Scientist: The target is a pentapeptide repeat-containing protein from Acaryochloris: MVRALLRFGSGNFDLLEILRGGPDAWNQWREENPNQEINLSGADLSGANLHSADLHNAKLSSAKLNGADLRSADLSDAKLNDANLTRAKLSSAKLNNANLVGANLFGAHLFNTDFTNVNLRRAELFGAILFEETKIDPKWLPKPHPR

The starting nanobody, numbered sequentially, is: QVQLVESGGGLVQAGDSLRLSCAASGRISSSSSMGWFRQALGKEREFVAVIIFILGSTYYTDSVKGRFTISRDNAKNTVYLQMNSLKPEDTAVYYCARRRYLNFLTVFEPDGFDYWGQGTQVTVSS

Modelled complex:
């Protein structure tokens, strides 16, 4: 049990347990541990409450974030390659400079979301929901076709 | 709240042109879209043209491609449908529609639009 939990750890910390304590506890931990590597690659964070969470520069490759609440989260410079973000709430999230290659954003809520300088190659955006002033280079958006 | 007011309909002959206008009140998000739908007597409301603001792109049903042009005047908060080479088959009530959210799955479906105008009649005689 303890060793399996530490595979998502950073140093002597169980990152999933800290995250499960809520975003305020996570953010306080980040402030207290600014140099700790955040490796959550492959983690199951589906449906997690990550509202306003500081996840900048986090490794989240192949993470399950489907249905997660990422409203106002800081995901700048994060590695989200092949992450499952289906139906994630990304309103006001910062994803500037993130790697989203192959990420699945089907049904994600992209309200005032910052995708400045992102890599969205092969990302699935077809079912995404855009609202307000989402910052995204139009080249990444799907080209819908009438039936 | 957004209100949509169409104008420019009327009775014309085949081959004529008409320009429909849709004046929108209220704030319009750049992540939104507006479009034109039409409903002929005894038929379901169908997609005619859509402009997706964030893409700056326009889309048309096959039967109007090359004849109709949708455009936007941001300064006047107005969307237009320029209808050239009108045919009797274009006879319908034309509705302006706006969606609050942009969803690429439903961008051409009436159910994907949240706000509708009252409609303007276009009648094209042979």
């Amino acid at each position: 049990m303890v060793r399996a939990l530490l595979r998502f750890g950073s140093g002597n910390f169980d990152l999933l347990e800290i995250l499960r304590g809520g975003p305020d506890a996570w953010n306080q931990w980040r402030e207290e541990n600014p140099n700790q590597e955040i490796n959550l690659s492959g983690a199951d964070l589906s449906g997690a409450n990550l509202h306003s969470a500081d996840l900048h520069n986090a490794k989240l490759s192949s993470a399950k974030l489907n249905g997660a609440d990422l409203r106002s989260a800081d995901l700048s410079d994060a590695k989200l390659n092949d992450a499952n973000l289906t139906r994630a709430k990304l309103s006001s999230a910062k994803l500037n400079n993130a790697n989203l290659v192959g990420a699945n954003l089907f049904g994600a809520h992209l309200f005032n979301t910052d995708f400045t300088n992102v890599n969205l190659r092969r990302a699935e955006l077809f079912g995404a929901i855009l609202f307000e002033e989402t910052k995204i280079d139009p080249k990444w958006l799907p080209k819908p076709h009438p039936r | 709240q957004v209100q949509l007011v169409e104008s420019g309909g009327g009775l014309v002959q085949a081959g004529d042109s008409l320009r429909l206008s849709c004046a929108a009140s209220g704030r319009i998000s750049s992540s939104s879209s507006m479009g034109w739908f039409r409903q002929a007597l005894g038929k379901e409301r169908e997609f005619v043209a859509v402009i997706i603001f964030i893409l700056g792109s326009t889309y048309y049903t096959d039967s109007v491609k090359g004849r109709f042009t949708i455009s936007r005047d941001n300064a006047k908060n107005t969307v237009y449908l320029q209808m050239n080479s009108l045919k009797p088959e274009d006879t319908a009530v034309y509705y302006c529609a706006r969606r609050r959210y942009l969803n690429f799955l439903t961008v051409f479906e009436p159910d994907g639009f949240d706000y509708w105008g009252q409609g303007t009649q276009v009648t094209v005689s042979s």

Every structure and binding effect we discuss is computed rather than measured.

What happens with S29T in the binder's CDR1 and L105S in CDR3?

Colleague: Predicted binding is about the same, so the starting design stays. T29 trades a hydrogen bond to the target's E132 backbone for packing against E132 and E133. L105 covers target F106, F126 and G127, while the smaller serine reaches only F126.

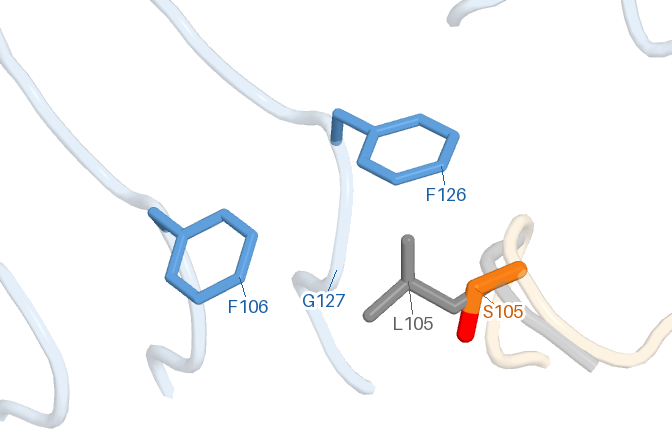
L105S beside target F106, F126 and G127, with the old side chain gray, the new orange and the target blue. These views use one predicted model apiece and draw its polar contacts as dashes; a bond that most other predictions lack is treated as absent in the text.

Scientist: And S31D in CDR1 with F104Y in CDR3?

Colleague: That variant is predicted to bind more weakly, with no reliable pose. S31 hydrogen-bonds to the backbone of target E132, whose charge might repel aspartate. F104 lies against target F126, L141, P142 and P144, a nonpolar patch that may not suit a hydroxyl.

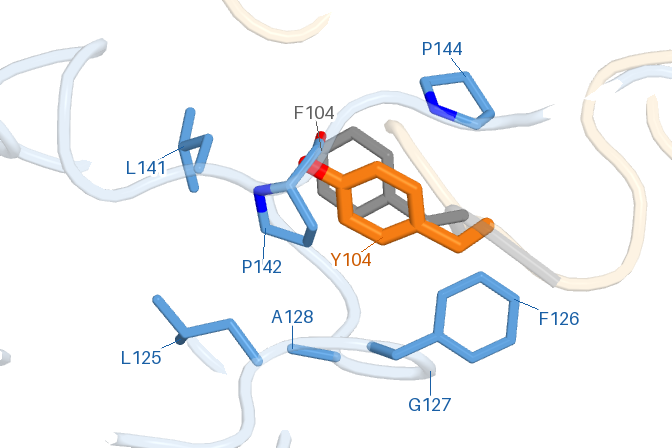
F104Y with target F126, L141, P142 and P144.

Scientist: What about I54F in CDR2 with L102R in CDR3?

Colleague: It is a far poorer predicted binder, and its placement is uncertain. I54 packs against target L141, and L102 forms a backbone hydrogen bond with target L130. Added bulk or charge could disturb these contacts.

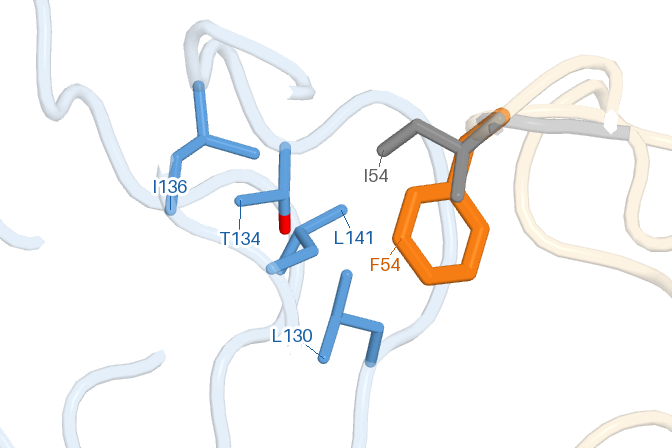
I54F laid onto the earlier pose, with target L130, T134, I136 and L141.

Scientist: What does R100G in CDR3 do alone?

Colleague: It makes no real difference in silico and isn't kept. Arginine's packing against target F131 disappears, while binder S31 gains a hydrogen bond to that residue's backbone. The long side chain seems dispensable here.

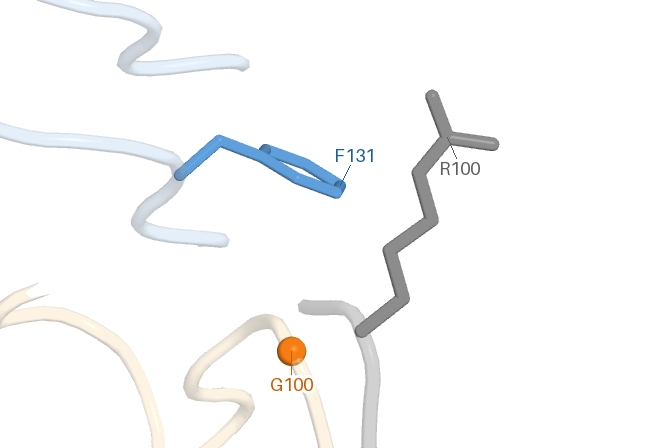
R100G beside target F131.

Scientist: And R100G together with L105E?

Colleague: Again the prediction is level, so the start remains the best design so far. G100 only grazes target E132. E105 keeps leucine's contacts with target F106, F126 and G127, perhaps through the nonpolar stem of its side chain.

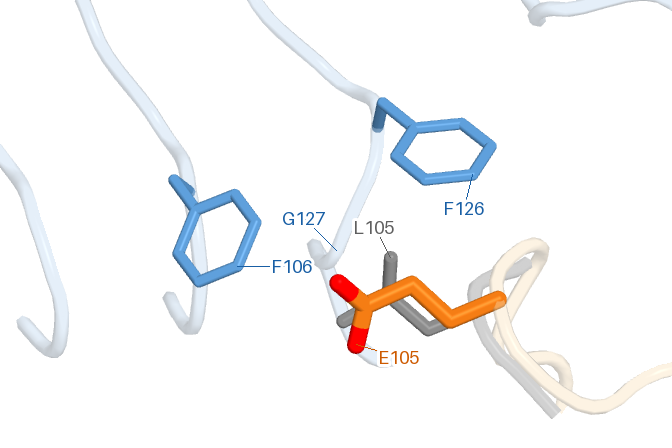
L105E with target F106, F126 and G127.

Scientist: How does S31P in CDR1 fare?

Colleague: It is predicted to bind more tightly and becomes the best design so far. Proline gives up serine's packing on target L130 and F131 and its hydrogen bond to E132. However, binder R72 and R100 gain salt bridges to target E132 and E133, respectively, and binder L102 now packs against target L130. Proline restricts the backbone, so the benefit may come from reshaping the loop.

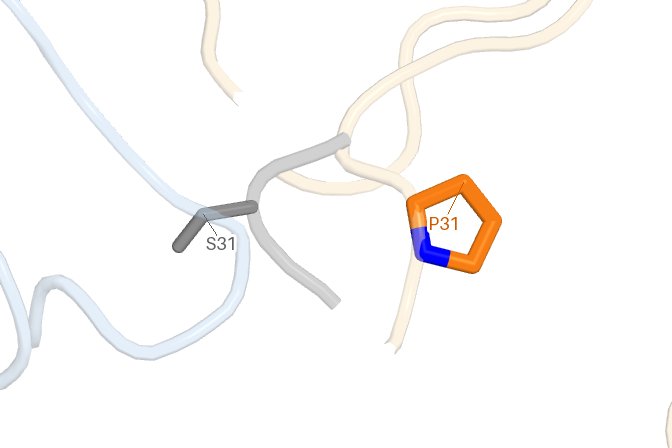
S31P, with the old binder laid onto the new pose and no target residue close enough to draw.

Scientist: On that background, what about I52D in CDR2 with Y101N, L102A and V107I in CDR3?

Colleague: The variant underperforms badly in silico, with no dependable pose. Y101 rests on target I129 and F131, L102 on L130, and V107 on P144, which I52 only brushes. Shrinking 101 and 102 plausibly removes useful hydrophobic surface, though any of the substitutions could contribute.

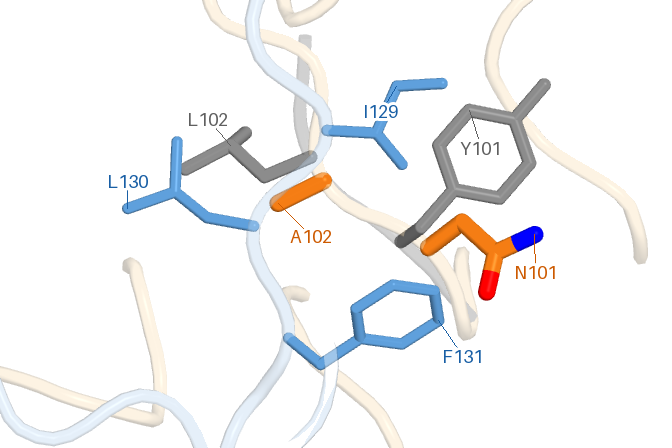
L102A and Y101N with target I129, L130 and F131.

Scientist: And L55W and Y59M in CDR2, plus L102F and F104D?

Colleague: Predicted binding is much weaker, and no convincing complex emerges. L55 contacts target L141, Y59 contacts P144, and L102 contacts L130. F104 sits among the target's nonpolar side chains, where burying aspartate should be costly, but its effect isn't isolated.

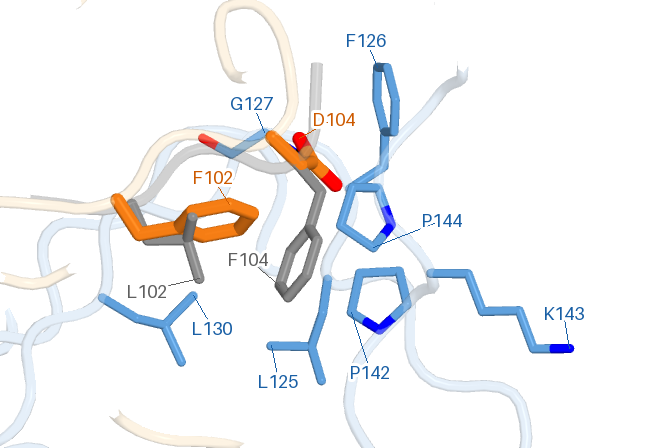
F104D and L102F with target F126, L130, P142 and P144.

Scientist: What comes of R100N with L105E?

Colleague: This is a poorer predicted binder. N100 loses arginine's salt bridge to target E133 and scarcely reaches F131, while E105 retains only target F126 of leucine's partners. Glutamate held those contacts earlier, so its fit may depend on its surroundings.

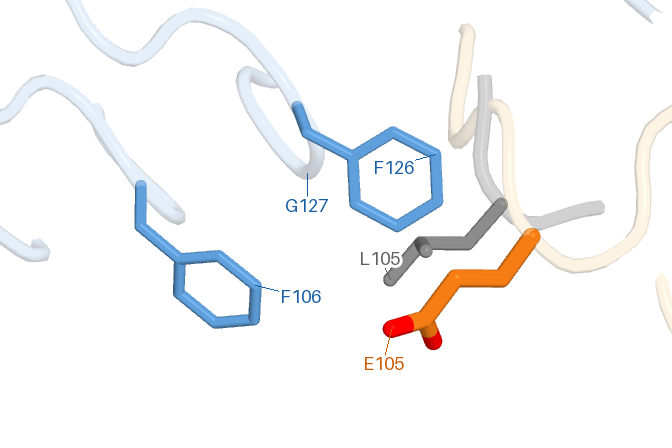
L105E beside target F106, F126 and G127.

Scientist: What about F53L in CDR2 with L102I?

Colleague: The pair outperforms the best design so far in silico and is carried forward. L53 has less contact with target E132 than phenylalanine did. I102 keeps the backbone bond to target L130 but loses the packing, which binder I54 picks up. The R72 salt bridge also goes, so the contacts don't readily explain the gain.

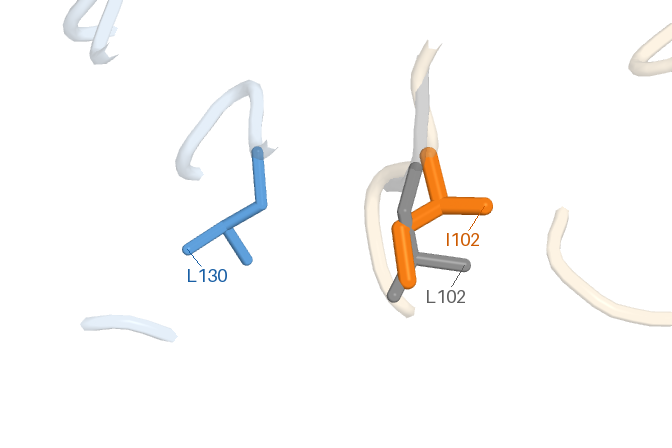
L102I beside target L130.

Scientist: Next, I54F with R100H, N103L and F104Y in CDR3?

Colleague: It is predicted to bind far more weakly, without a trustworthy pose. I54 fits against target L130, T134, I136 and L141, and F104 shares L130 and L141, so enlarging both might crowd the site. R100's salt bridge and N103's contact with target G127 are also at stake.

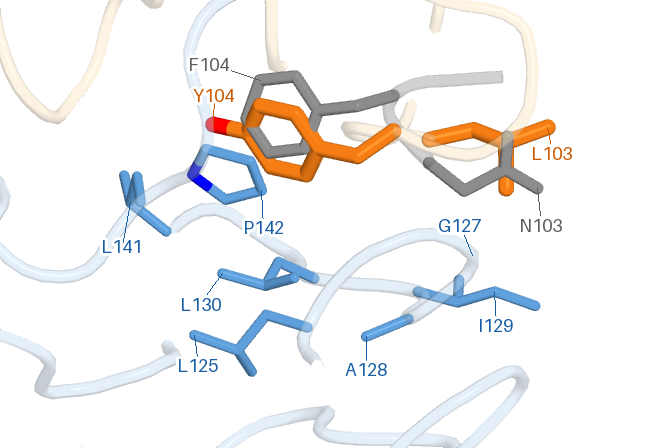
F104Y and N103L with target G127, L130, L141 and P142.

Scientist: And N103L with Y101R?

Colleague: Predicted binding drops sharply, leaving the pose unresolved. Arginine replaces a ring lying against target I129 and F131 with a flexible, charged chain. Leucine removes a polar amide beside target G127. Either could be responsible.

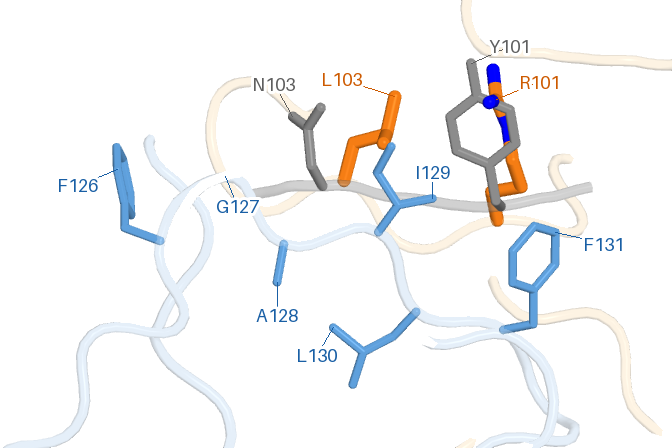
Y101R and N103L with target G127, A128, I129 and F131.

Scientist: How about L55D with L105I?

Colleague: That is a better predicted binder, and both substitutions stay. Position 55 shifts from target L141 and P144 to P138 and L141. I105 preserves leucine's packing and adds a backbone hydrogen bond to target F126, while binder S32 gains one to E132's backbone. Branched isoleucine may favor an extended backbone suited to this pairing.

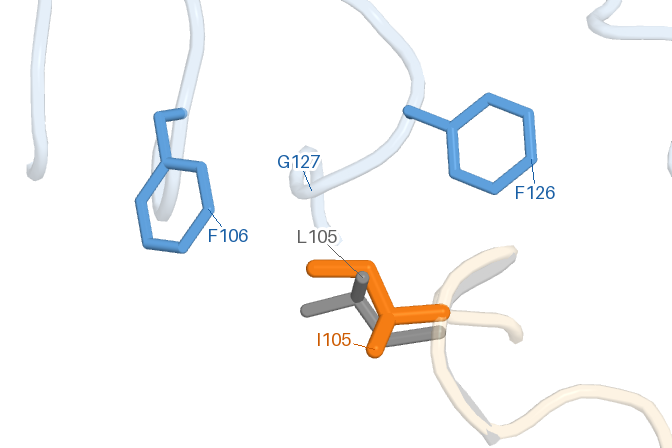
L105I with target F106, F126 and G127.

Scientist: What about I52L and G56D in CDR2, with R100G and V107L?

Colleague: The variant is predicted to bind more tightly and becomes the best design so far. Neither 52 nor 56 contacts the target steadily, before or after. G100 loses the salt bridge to target E133, and L107 loosens its contact with P144. Meanwhile binder K76 reaches target E132, I102 packs on L130, and I54 swaps L130 and F131 for T134. The gain may be indirect, with no single substitution identifiable as its source.

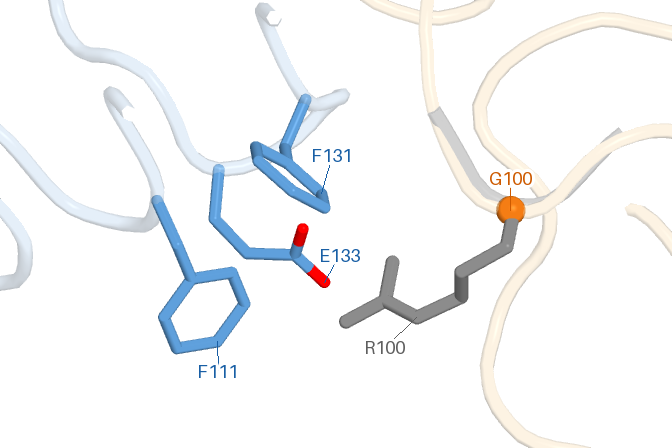
R100G with target F111, F131 and E133.

Scientist: And the reversal G100R, combined with F104M?

Colleague: It underperforms in silico. R100 restores packing on target F131, but M104 loses phenylalanine's contact with target L130 and its backbone bond to F126. Binder N103 also loses a hydrogen bond to target A128. Flexible methionine may anchor the loop less well than a ring.

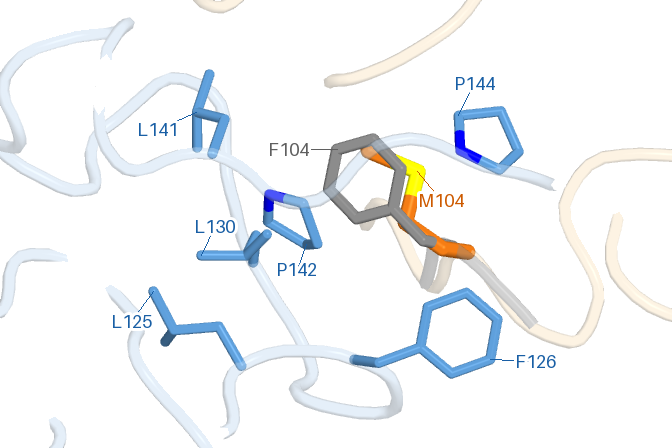
F104M with target F126, L130, P142 and P144.

Scientist: What does Y59Q do alone?

Colleague: It gives a much poorer predicted binder, with no reliable placement. Y59 packs against target P144. Aromatic rings stack well on proline, and glutamine probably cannot replace that flat surface.

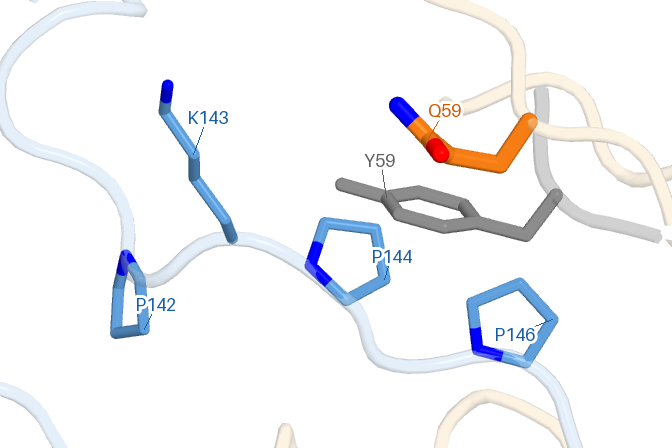
Y59Q with target P142, K143, P144 and P146.

Scientist: And I102F with F104I?

Colleague: Much weaker binding is predicted, and the pose is uncertain. Both original residues pack on target L130 and form backbone bonds, I102 with L130 and F104 with F126. The exchange preserves hydrophobicity, which suggests that shape matters too.

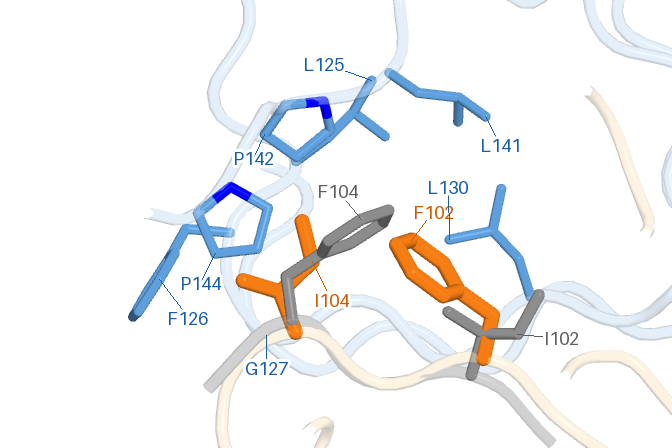
F104I and I102F with target F126, L130, P142 and P144.

Scientist: What about S30D in CDR1 with Y59N, F104Y and L107R?

Colleague: This variant falls far behind in silico, with no credible pose. S30 grazes target E133, which could repel aspartate. Y59, F104 and, lightly, L107 all touch target P144, and each replacement is more polar. Losing the ring at 59 might suffice, given Y59Q.

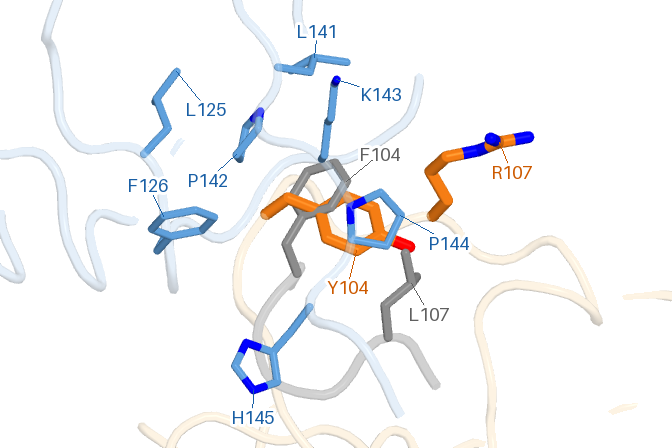
F104Y and L107R with target F126, P142, P144 and H145.

Scientist: Which design is best overall?

Colleague: The one carrying S31P, I52L, F53L, L55D, G56D, R100G, L102I, L105I and V107L. It is a far better predicted binder than the start, with a confidently modelled interface: QVQLVESGGGLVQAGDSLRLSCAASGRISSPSSMGWFRQALGKEREFVAVILLIDDSTYYTDSVKGRFTISRDNAKNTVYLQMNSLKPEDTAVYYCARRGYINFITLFEPDGFDYWGQGTQVTVSS

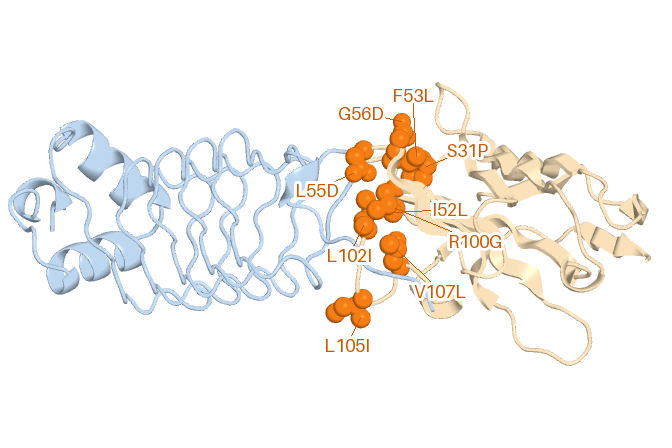
The final complex, with the target pale blue, the binder pale orange and changed side chains as orange spheres.

Scientist: So what does this target want from a binder?

Colleague: The predictions favor hydrophobic packing on its loops, supported by hydrogen bonds to its backbone. In CDR3, that means aromatic Y101 against target I129 and F131, aliphatic I102 on L130, polar N103 bonding to G127 and A128, F104 between F126, L130, P142 and P144, and I105 over F106 and F126. Binder rings at 47, 59 and 108 cover the target's P144 to P146 stretch, while I54 meets T134, I136 and L141. Target E132 takes polar partners, binder S32 and K76.

Proline is favored at binder position 31, and 100 needs no side chain. Above all, avoid losing the ring at 59. Replacing Y101, N103 or F104, or putting phenylalanine at 54 or 102, also looks unfavorable, though those substitutions appear only in combinations.